The target is the Holliday junction branch migration complex subunit RuvA, from Clostridia bacterium.

Target sequence: MYAYIRGKLAHKDIDFVVVEAAGLGYEIWVSYETLSSLPPVGSEVKLYLYQVVKEDELALYGFGSAQEKQMFIKLISISGIGPKVALSILSGMNVSLLSTAILTGDVKLLAKVKGIGKKTAERIILELKESVGEDAVLLSAASVGVSSGSAVDTVCADALEALESMGLSRSDAYDKVLKARESTDNVAEIVRAVLKGWHTR

Starting minibinder sequence: DERRRRVREALKLLLRIMLRYLEEAKRKKKPNPEQQAKLAKYMQKVFRQMGILAQVFEGSTDEEMEEYMKRFLEQFKKRVERIVQ

Folding the sequences together gives this model.
Amino acid sequence: MYAYIRGKLAHKDIDFVVVEAAGLGYEIWVSYETLSSLPPVGSEVKLYLYQVVKEDELALYGFGSAQEKQMFIKLISISGIGPKVALSILSGMNVSLLSTAILTGDVKLLAKVKGIGKKTAERIILELKESVGEDAVLLSAASVGVSSGSAVDTVCADALEALESMGLSRSDAYDKVLKARESTDNVAEIVRAVLKGWHTR
Amino acid sequence: DERRRRVREALKLLLRIMLRYLEEAKRKKKPNPEQQAKLAKYMQKVFRQMGILAQVFEGSTDEEMEEYMKRFLEQFKKRVERIVQ
Repeated sequence: MYAYIRGKLAHKDIDFVVVEAAGLGYEIWVSYETLSSLPPVGSEVKLYLYQVVKEDELALYGFGSAQEKQMFIKLISISGIGPKVALSILSGMNVSLLSTAILTGDVKLLAKVKGIGKKTAERIILELKESVGEDAVLLSAASVGVSSGSAVDTVCADALEALESMGLSRSDAYDKVLKARESTDNVAEIVRAVLKGWHTR
Repeated sequence: DERRRRVREALKLLLRIMLRYLEEAKRKKKPNPEQQAKLAKYMQKVFRQMGILAQVFEGSTDEEMEEYMKRFLEQFKKRVERIVQ
């Protein structure tokens, strides 16, 4: 099974591209979101792939990110949603917006996508809410506390946000965060230090 | 490792409880479009906060993790109720 392709972007069309690798031109169906983010024709590209192999069909679906590919796979696992419908959904909303709509149960937003009625939108939400939530948490965790030593505002801001989410007011946390920040650039260490010192008894 | 596995399971449980609470609150209060937009915006913030907690939990004891989850859930419930009030 092909996981990805790396090659020259040889052609762009409305809903597919051609990537040339090792002398072969691969026709790859893509969402509008992925298409609009690709460099000019002639540039080197990497696309994540999903391969469909059936007795009378061979097709490649391409994605600009692993997150977009994983969402596509989740969508096609739903009865009544094939690859073309899944691409239509991803063309109408990026992965972030789609994830939010699923997690908040926004049936009306999902139903605005061509080929998606209320029943299908409800089914998407019901079947995907938990797994999409798990992915959203993991993705957010990967972006926490990027720089150890240069992004002071980001580190302190992330620490304050976490502490507020557990009931410590910003006014109570601010000075403690700044003090802990003197010893570390790690958001989680700052939060743990403040929480351990925040023993109300 | 074992710690990371326990943290992942705790976050899955917390997420499941939160999503069920949100669904029930929406069923009871039937929020208008403005309130639904506020909920969506708040849920984006919640996912960011949970990402930070995942890293906090990896360096916490089980007792600390359970206490922090309880506090987080209490704050989440209060915020949801305020938005859909």

Every structure here is a computer model, and every binding outcome is a prediction drawn from the modeled interface, with nothing measured.

## Round 1: R16T and E64S

R16T with E64S, against this target: predicted to be strongly unfavorable. In the starting design, our baseline, R16 on the binder's first helix forms a salt bridge with target E130, while E64 on the third helix only grazes target K196. The variant has no reliable bound pose, so we have no new contacts to inspect. Threonine is short and uncharged, making the lost salt bridge a plausible cause, but we cannot separate the two substitutions. We keep the baseline.

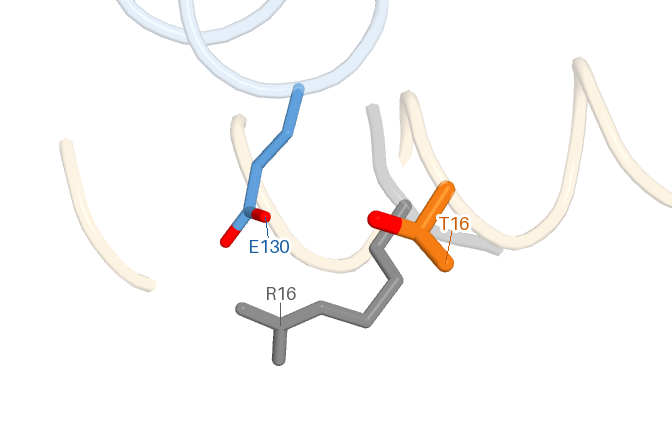
R16T beside target E130, with the old side chain in gray, the new one in orange and target residues in blue. Dashes in these pictures mark polar contacts in a single prediction; some don't hold up in repeat predictions, and the text doesn't count them.

## Round 2: F47D, R48Q, Q55D and E64S

Relative to the baseline, F47D, R48Q, Q55D and E64S greatly weaken the predicted association. Look at what the binder's second helix has been doing. F47 rests against target L103 and A136, R48 pairs with the acidic D158 and E161, and Q55 lies against V144 while hydrogen bonding to the backbone of A141.

Again the model cannot place the variant with confidence. Putting aspartates against nonpolar surface and removing a positive charge beside acidic residues could both be costly, though no single substitution can be blamed. We discard the set.

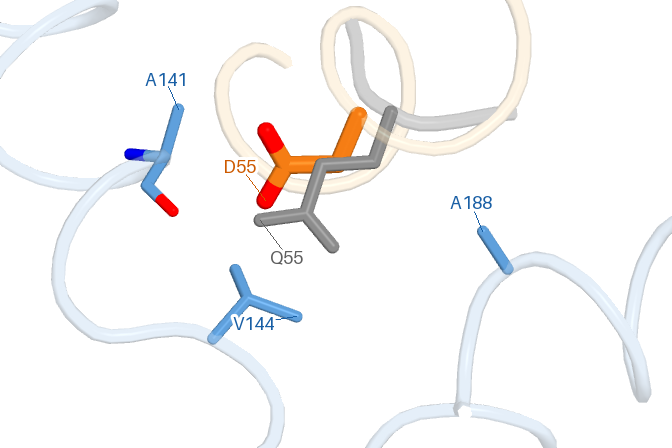
Q55D, with the variant laid onto the baseline's pose, near target A141, V144 and A188.

## Round 3: R48L, V56L, S60N and E64Y

Think of R48L, V56L, S60N and E64Y as a major downgrade to predicted binding. Leucine at binder position 48 cannot make arginine's salt bridges. V56 sits against target A188 and V191, with its backbone hydrogen bonded to R192, and a larger leucine may crowd that spot. S60, in a binder loop, and E64 have only glancing contacts to begin with. With no dependable pose for the variant, these explanations remain guesses, and the baseline stands.

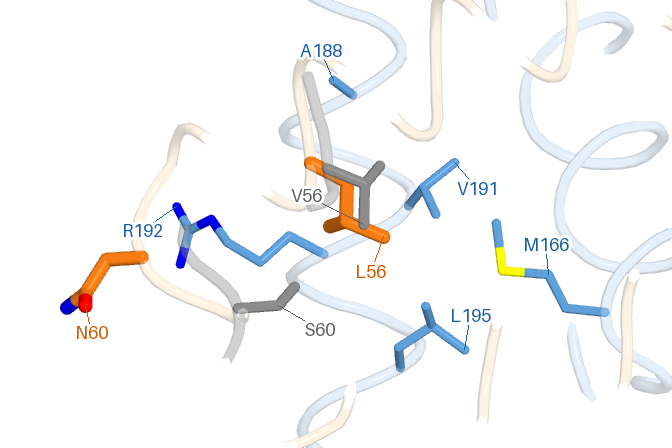
V56L and S60N with target M166, A188, V191, R192 and L195.

## Round 4: Q55L

After Q55L, the binder is expected to show a gain in affinity over the baseline. Leucine gives up glutamine's hydrogen bond to the backbone of target A141, but keeps the packing against V144 and its own backbone hydrogen bond to R192. I read this as a nonpolar patch where a hydrocarbon side chain is worth more than the polar bond it replaces. That reading also fits the poor showing of the aspartate variant in round 2. Q55L joins the baseline.

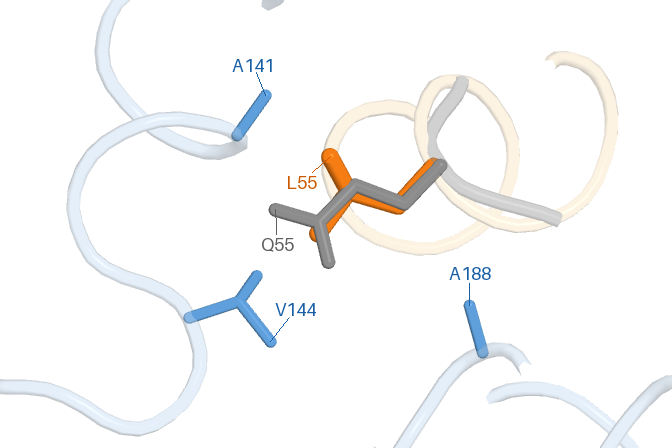
Q55L among target A141, V144 and A188.

## Round 5: L22I, Q44P, Q49N and Q75R

The mutant carries L22I, Q44P, Q49N and Q75R, and its predicted target binding is enhanced. On the first helix, I22 brushes target T104 as well as L103. On the second, P44 loses glutamine's hydrogen bond to T100, and N49 shifts from target E161 and S165 to A162 and S165. On the third, R75 stays against S165 and trades packing on M166 and G167 for a hydrogen bond to the backbone of E164.

Unchanged binder residues also find new partners: Q36 hydrogen bonds to target T104 and leans on D106, and L39 settles against T104. The gain may partly reflect better seating around T104, but the credit belongs to the group. All four substitutions go forward.

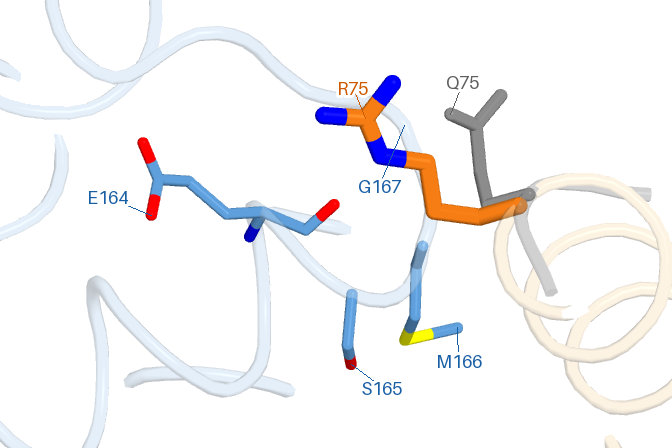
Q75R beside target E164, S165, M166 and G167.

## Round 6: Q36N

Q36N, against this target: predicted to be unfavorable. Asparagine offers the same amide as glutamine on a side chain one carbon shorter. Where binder Q36 reaches target T104 and D106, N36 holds no steady contact. Binder L39 also loses T104, L19 loses L103, and the backbone of R48 loses a hydrogen bond to S140. Reach seems to matter here, and shortening it appears to loosen other parts of the interface. We keep Q36.

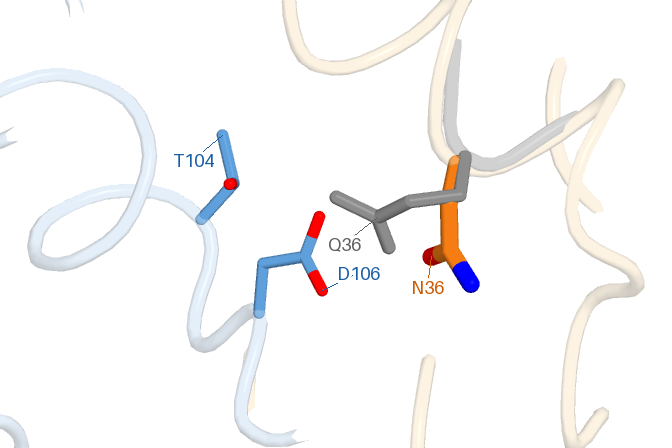
Q36N near target T104 and D106.

## Round 7: Y68V

Relative to the baseline, Y68V weakens the modeled association. Tyrosine on the binder's third helix spans target M166 and L195, whereas valine reaches only M166. The contacts of binder L19 with L103 and of the R48 backbone with S140 also disappear. Valine is hydrophobic, but probably too small to cover the surface that the aromatic ring covers. Y68 stays.

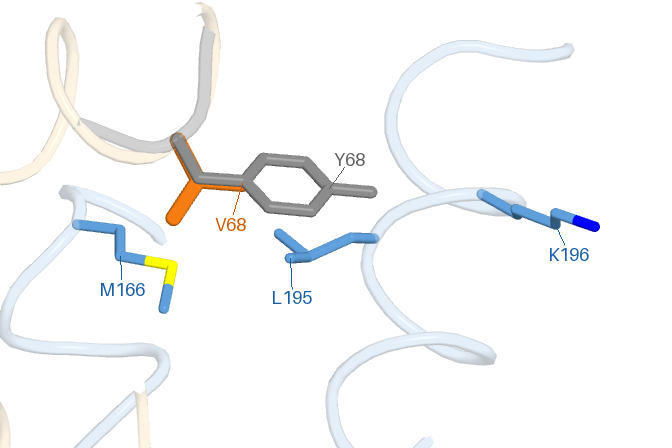
Y68V with target M166, L195 and K196.

## Round 8: R16K, M50L, L53P and Y68Q

Think of R16K, M50L, L53P and Y68Q as a severe downgrade to expected binding. In the baseline, binder R16 pairs with target E130, M50 contacts V137, L53 contacts M166, and Y68 covers M166 and L195. No convincing pose emerges for the variant.

Lysine keeps the charge and leucine keeps the hydrophobic character, so the other two substitutions look more suspicious. Proline can disrupt the second helix where it meets the target, and glutamine removes the aromatic ring. This round cannot tell them apart, and we keep none.

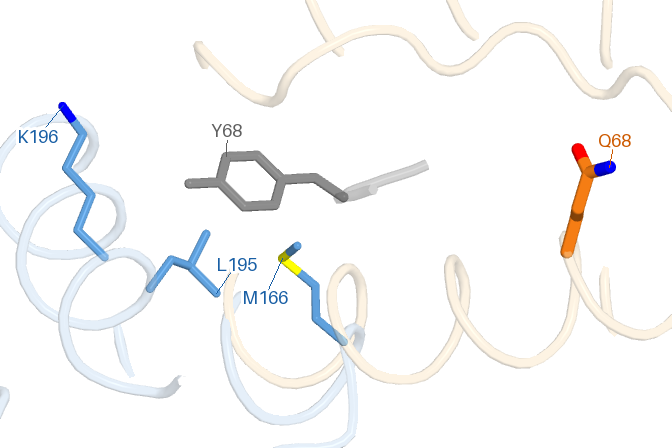
Y68Q, with the variant laid onto the baseline's pose, near target M166, L195 and K196.

## Round 9: L53M and Y68Q

After L53M and Y68Q, the binder shows a large predicted loss in affinity relative to the baseline. This time we have a pose to read. Binder M53 still touches target M166. Q68 keeps L195 and adds a hydrogen bond to H199, but lets go of M166. Farther away, binder L19 loses E130, and Q36 loses T104 and D106.

Evidently a new hydrogen bond does not guarantee a better prediction. Losing the tyrosine is a reasonable suspect given round 7, although L53M may contribute. The baseline is unchanged.

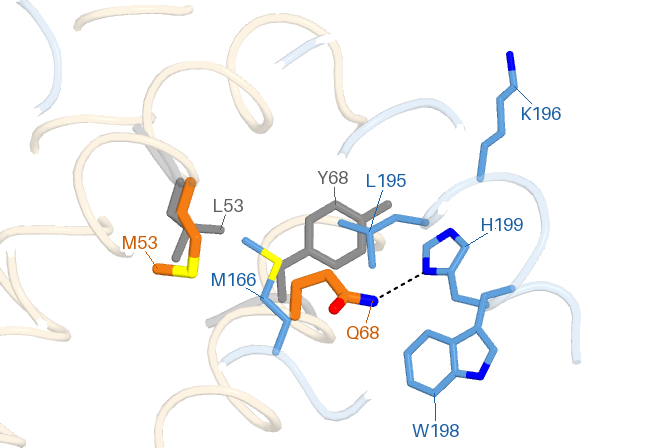
Y68Q and L53M with target M166, L195, K196, W198 and H199.

## Round 10: F47I and R71M

The mutant carries F47I and R71M, and its computed target binding is enhanced. In the current baseline, binder F47 touches target L103, G133, A136 and V137, and its backbone hydrogen bonds to S140. Isoleucine retains just L103, A136 and V137. On the third helix, M71 keeps arginine's contact with M166 but loses W198.

Both positions lose contacts, so the contacts alone do not explain the gain. Perhaps isoleucine fits its nonpolar patch more comfortably, or uncharged methionine is a better neighbor for M166. We carry both forward without crediting either alone.

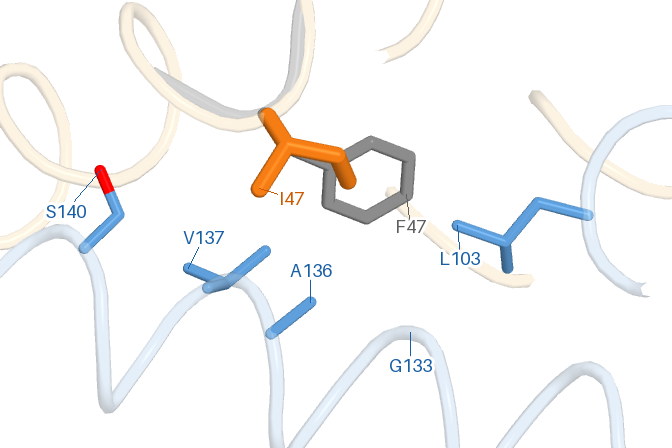
F47I among target L103, G133, A136, V137 and S140.

## Round 11: G59S

G59S, against this target: no appreciable predicted effect. Glycine at the end of the binder's second helix only skims target R192, while serine packs against it and forms a hydrogen bond. Meanwhile, the backbones of binder L55 and V56 lose their bonds to R192. It looks like an even exchange between ways of holding the same arginine, and we keep G59.

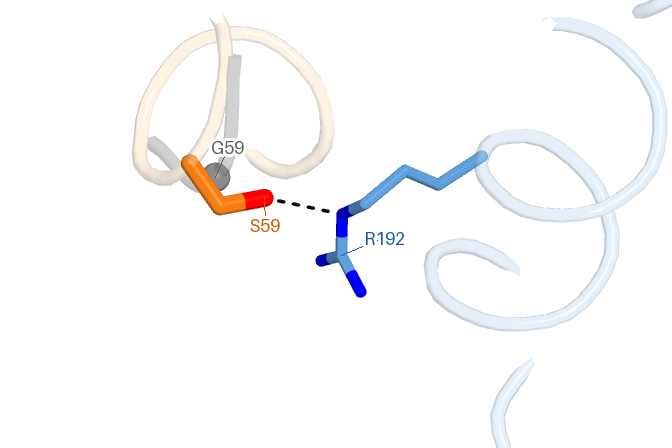
G59S beside target R192.

## Round 12: R48K

Relative to the baseline, R48K does not noticeably alter the predicted association. Binder R48 now forms its salt bridge with target E161, and lysine pairs with D158 instead. This acidic patch seems able to accommodate either positive side chain. The variants that remove the charge, in rounds 2 and 3, fare far worse, although both carry other substitutions. R48 remains.

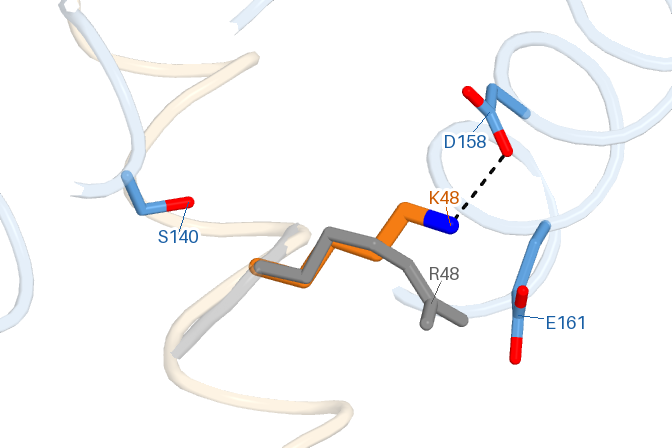
R48K with target S140, D158 and E161.

## Round 13: K12R

Think of K12R as a neutral substitution for predicted binding. K12 on the binder's first helix lies against target E134, and arginine keeps that contact while adding a salt bridge. Why no gain? The contacts do not say, though a surface ion pair competes with water and often adds little. We stay with K12.

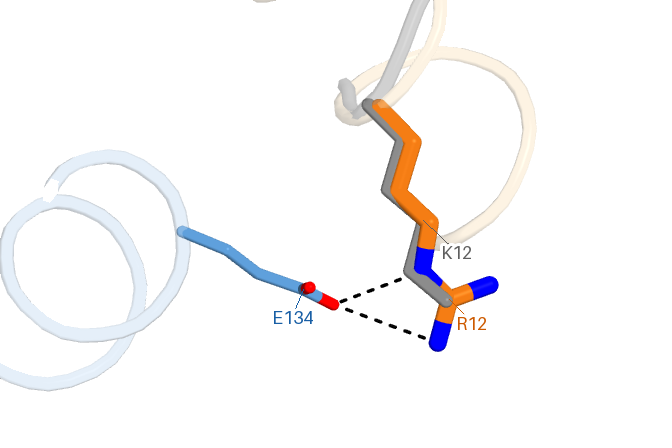
K12R beside target E134.

## Round 14: K26I and Y68L

After K26I and Y68L, the binder is expected to lose affinity relative to the baseline. Binder K26 hydrogen bonds to the backbone of target T104 and G105, which the isoleucine side chain can only brush. L68 retains L195 but misses M166. Binder Q36 also moves its hydrogen bond to the backbone of T104, and V56 loses its hold on R192.

Either substitution could account for the loss. Still, valine, glutamine and leucine at position 68 each fail to span both of tyrosine's partners. We take neither substitution.

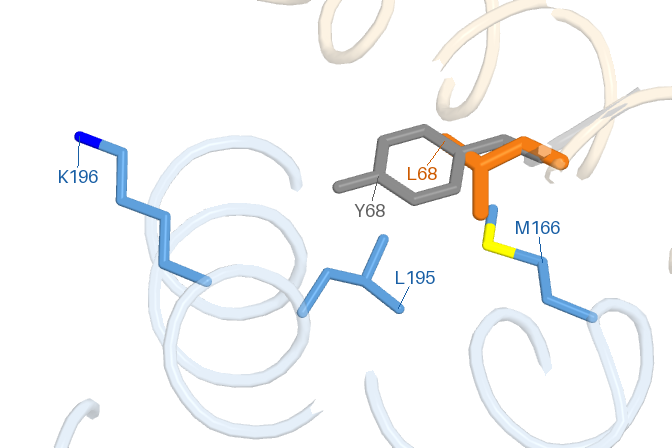
Y68L with target M166, L195 and K196.

## Round 15: F72L

The mutant carries F72L, and its predicted target binding is diminished. Both side chains at this position on the binder's third helix touch target S165, and binder M71 even gains a contact with W198. The contacts therefore leave the loss unexplained. The larger ring may fill the space better or support the binder's own helix packing. We keep F72.

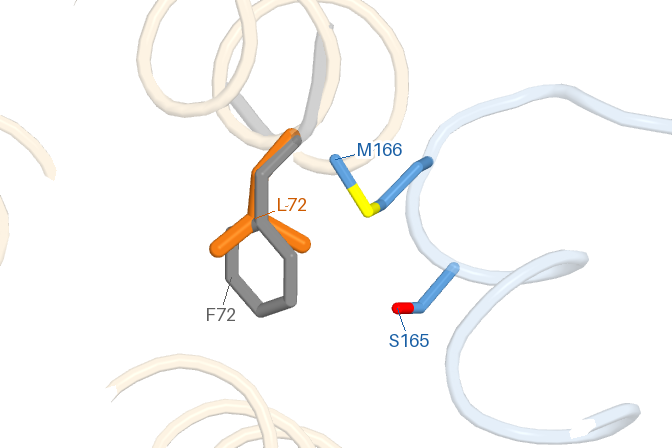
F72L beside target S165 and M166.

## What the target asks of a binder

The best design is the baseline set in round 10, which carries L22I, Q44P, F47I, Q49N, Q55L, R71M and Q75R. It has a confidently modeled interface and is predicted to bind far better than the starting design.

Final sequence: DERRRRVREALKLLLRIMLRYIEEAKRKKKPNPEQQAKLAKYMPKVIRNMGILALVFEGSTDEEMEEYMKMFLERFKKRVERIVQ

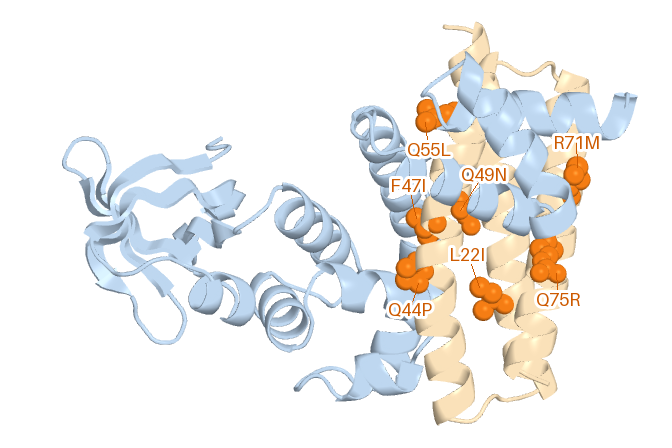
The whole final complex, with the target in pale blue, the binder in pale orange and side chains that differ from the start as orange spheres.

The predictions favor a hydrophobic face on the binder's second helix. I47 and M50 cover the patch formed by target L103, A136 and V137, while I52, L53, L55 and V56 meet V144, M166, A188 and V191. Leucine at 55 is the one improvement shown on its own. On the third helix, the models prefer aromatic side chains, with Y68 spanning target M166 and L195 and F72 against S165.

Around that core, the predictions favor long polar side chains: Q36 and K26 reaching the region of target T104, R16 facing E130, and a positive charge at 48 facing D158 or E161. Lysine and arginine serve about equally at 12 and 48. The evidence for K26, R16 and the need for charge at 48 is softer, because it comes from combined substitutions.

The models discourage shortening Q36 or replacing the rings at 68 and 72 with smaller side chains. More tentatively, they discourage aspartate on the hydrophobic face and proline at 53, although proline at 44 is tolerated. An extra hydrogen bond or salt bridge is no assurance of a predicted gain, especially when existing packing is lost along the way.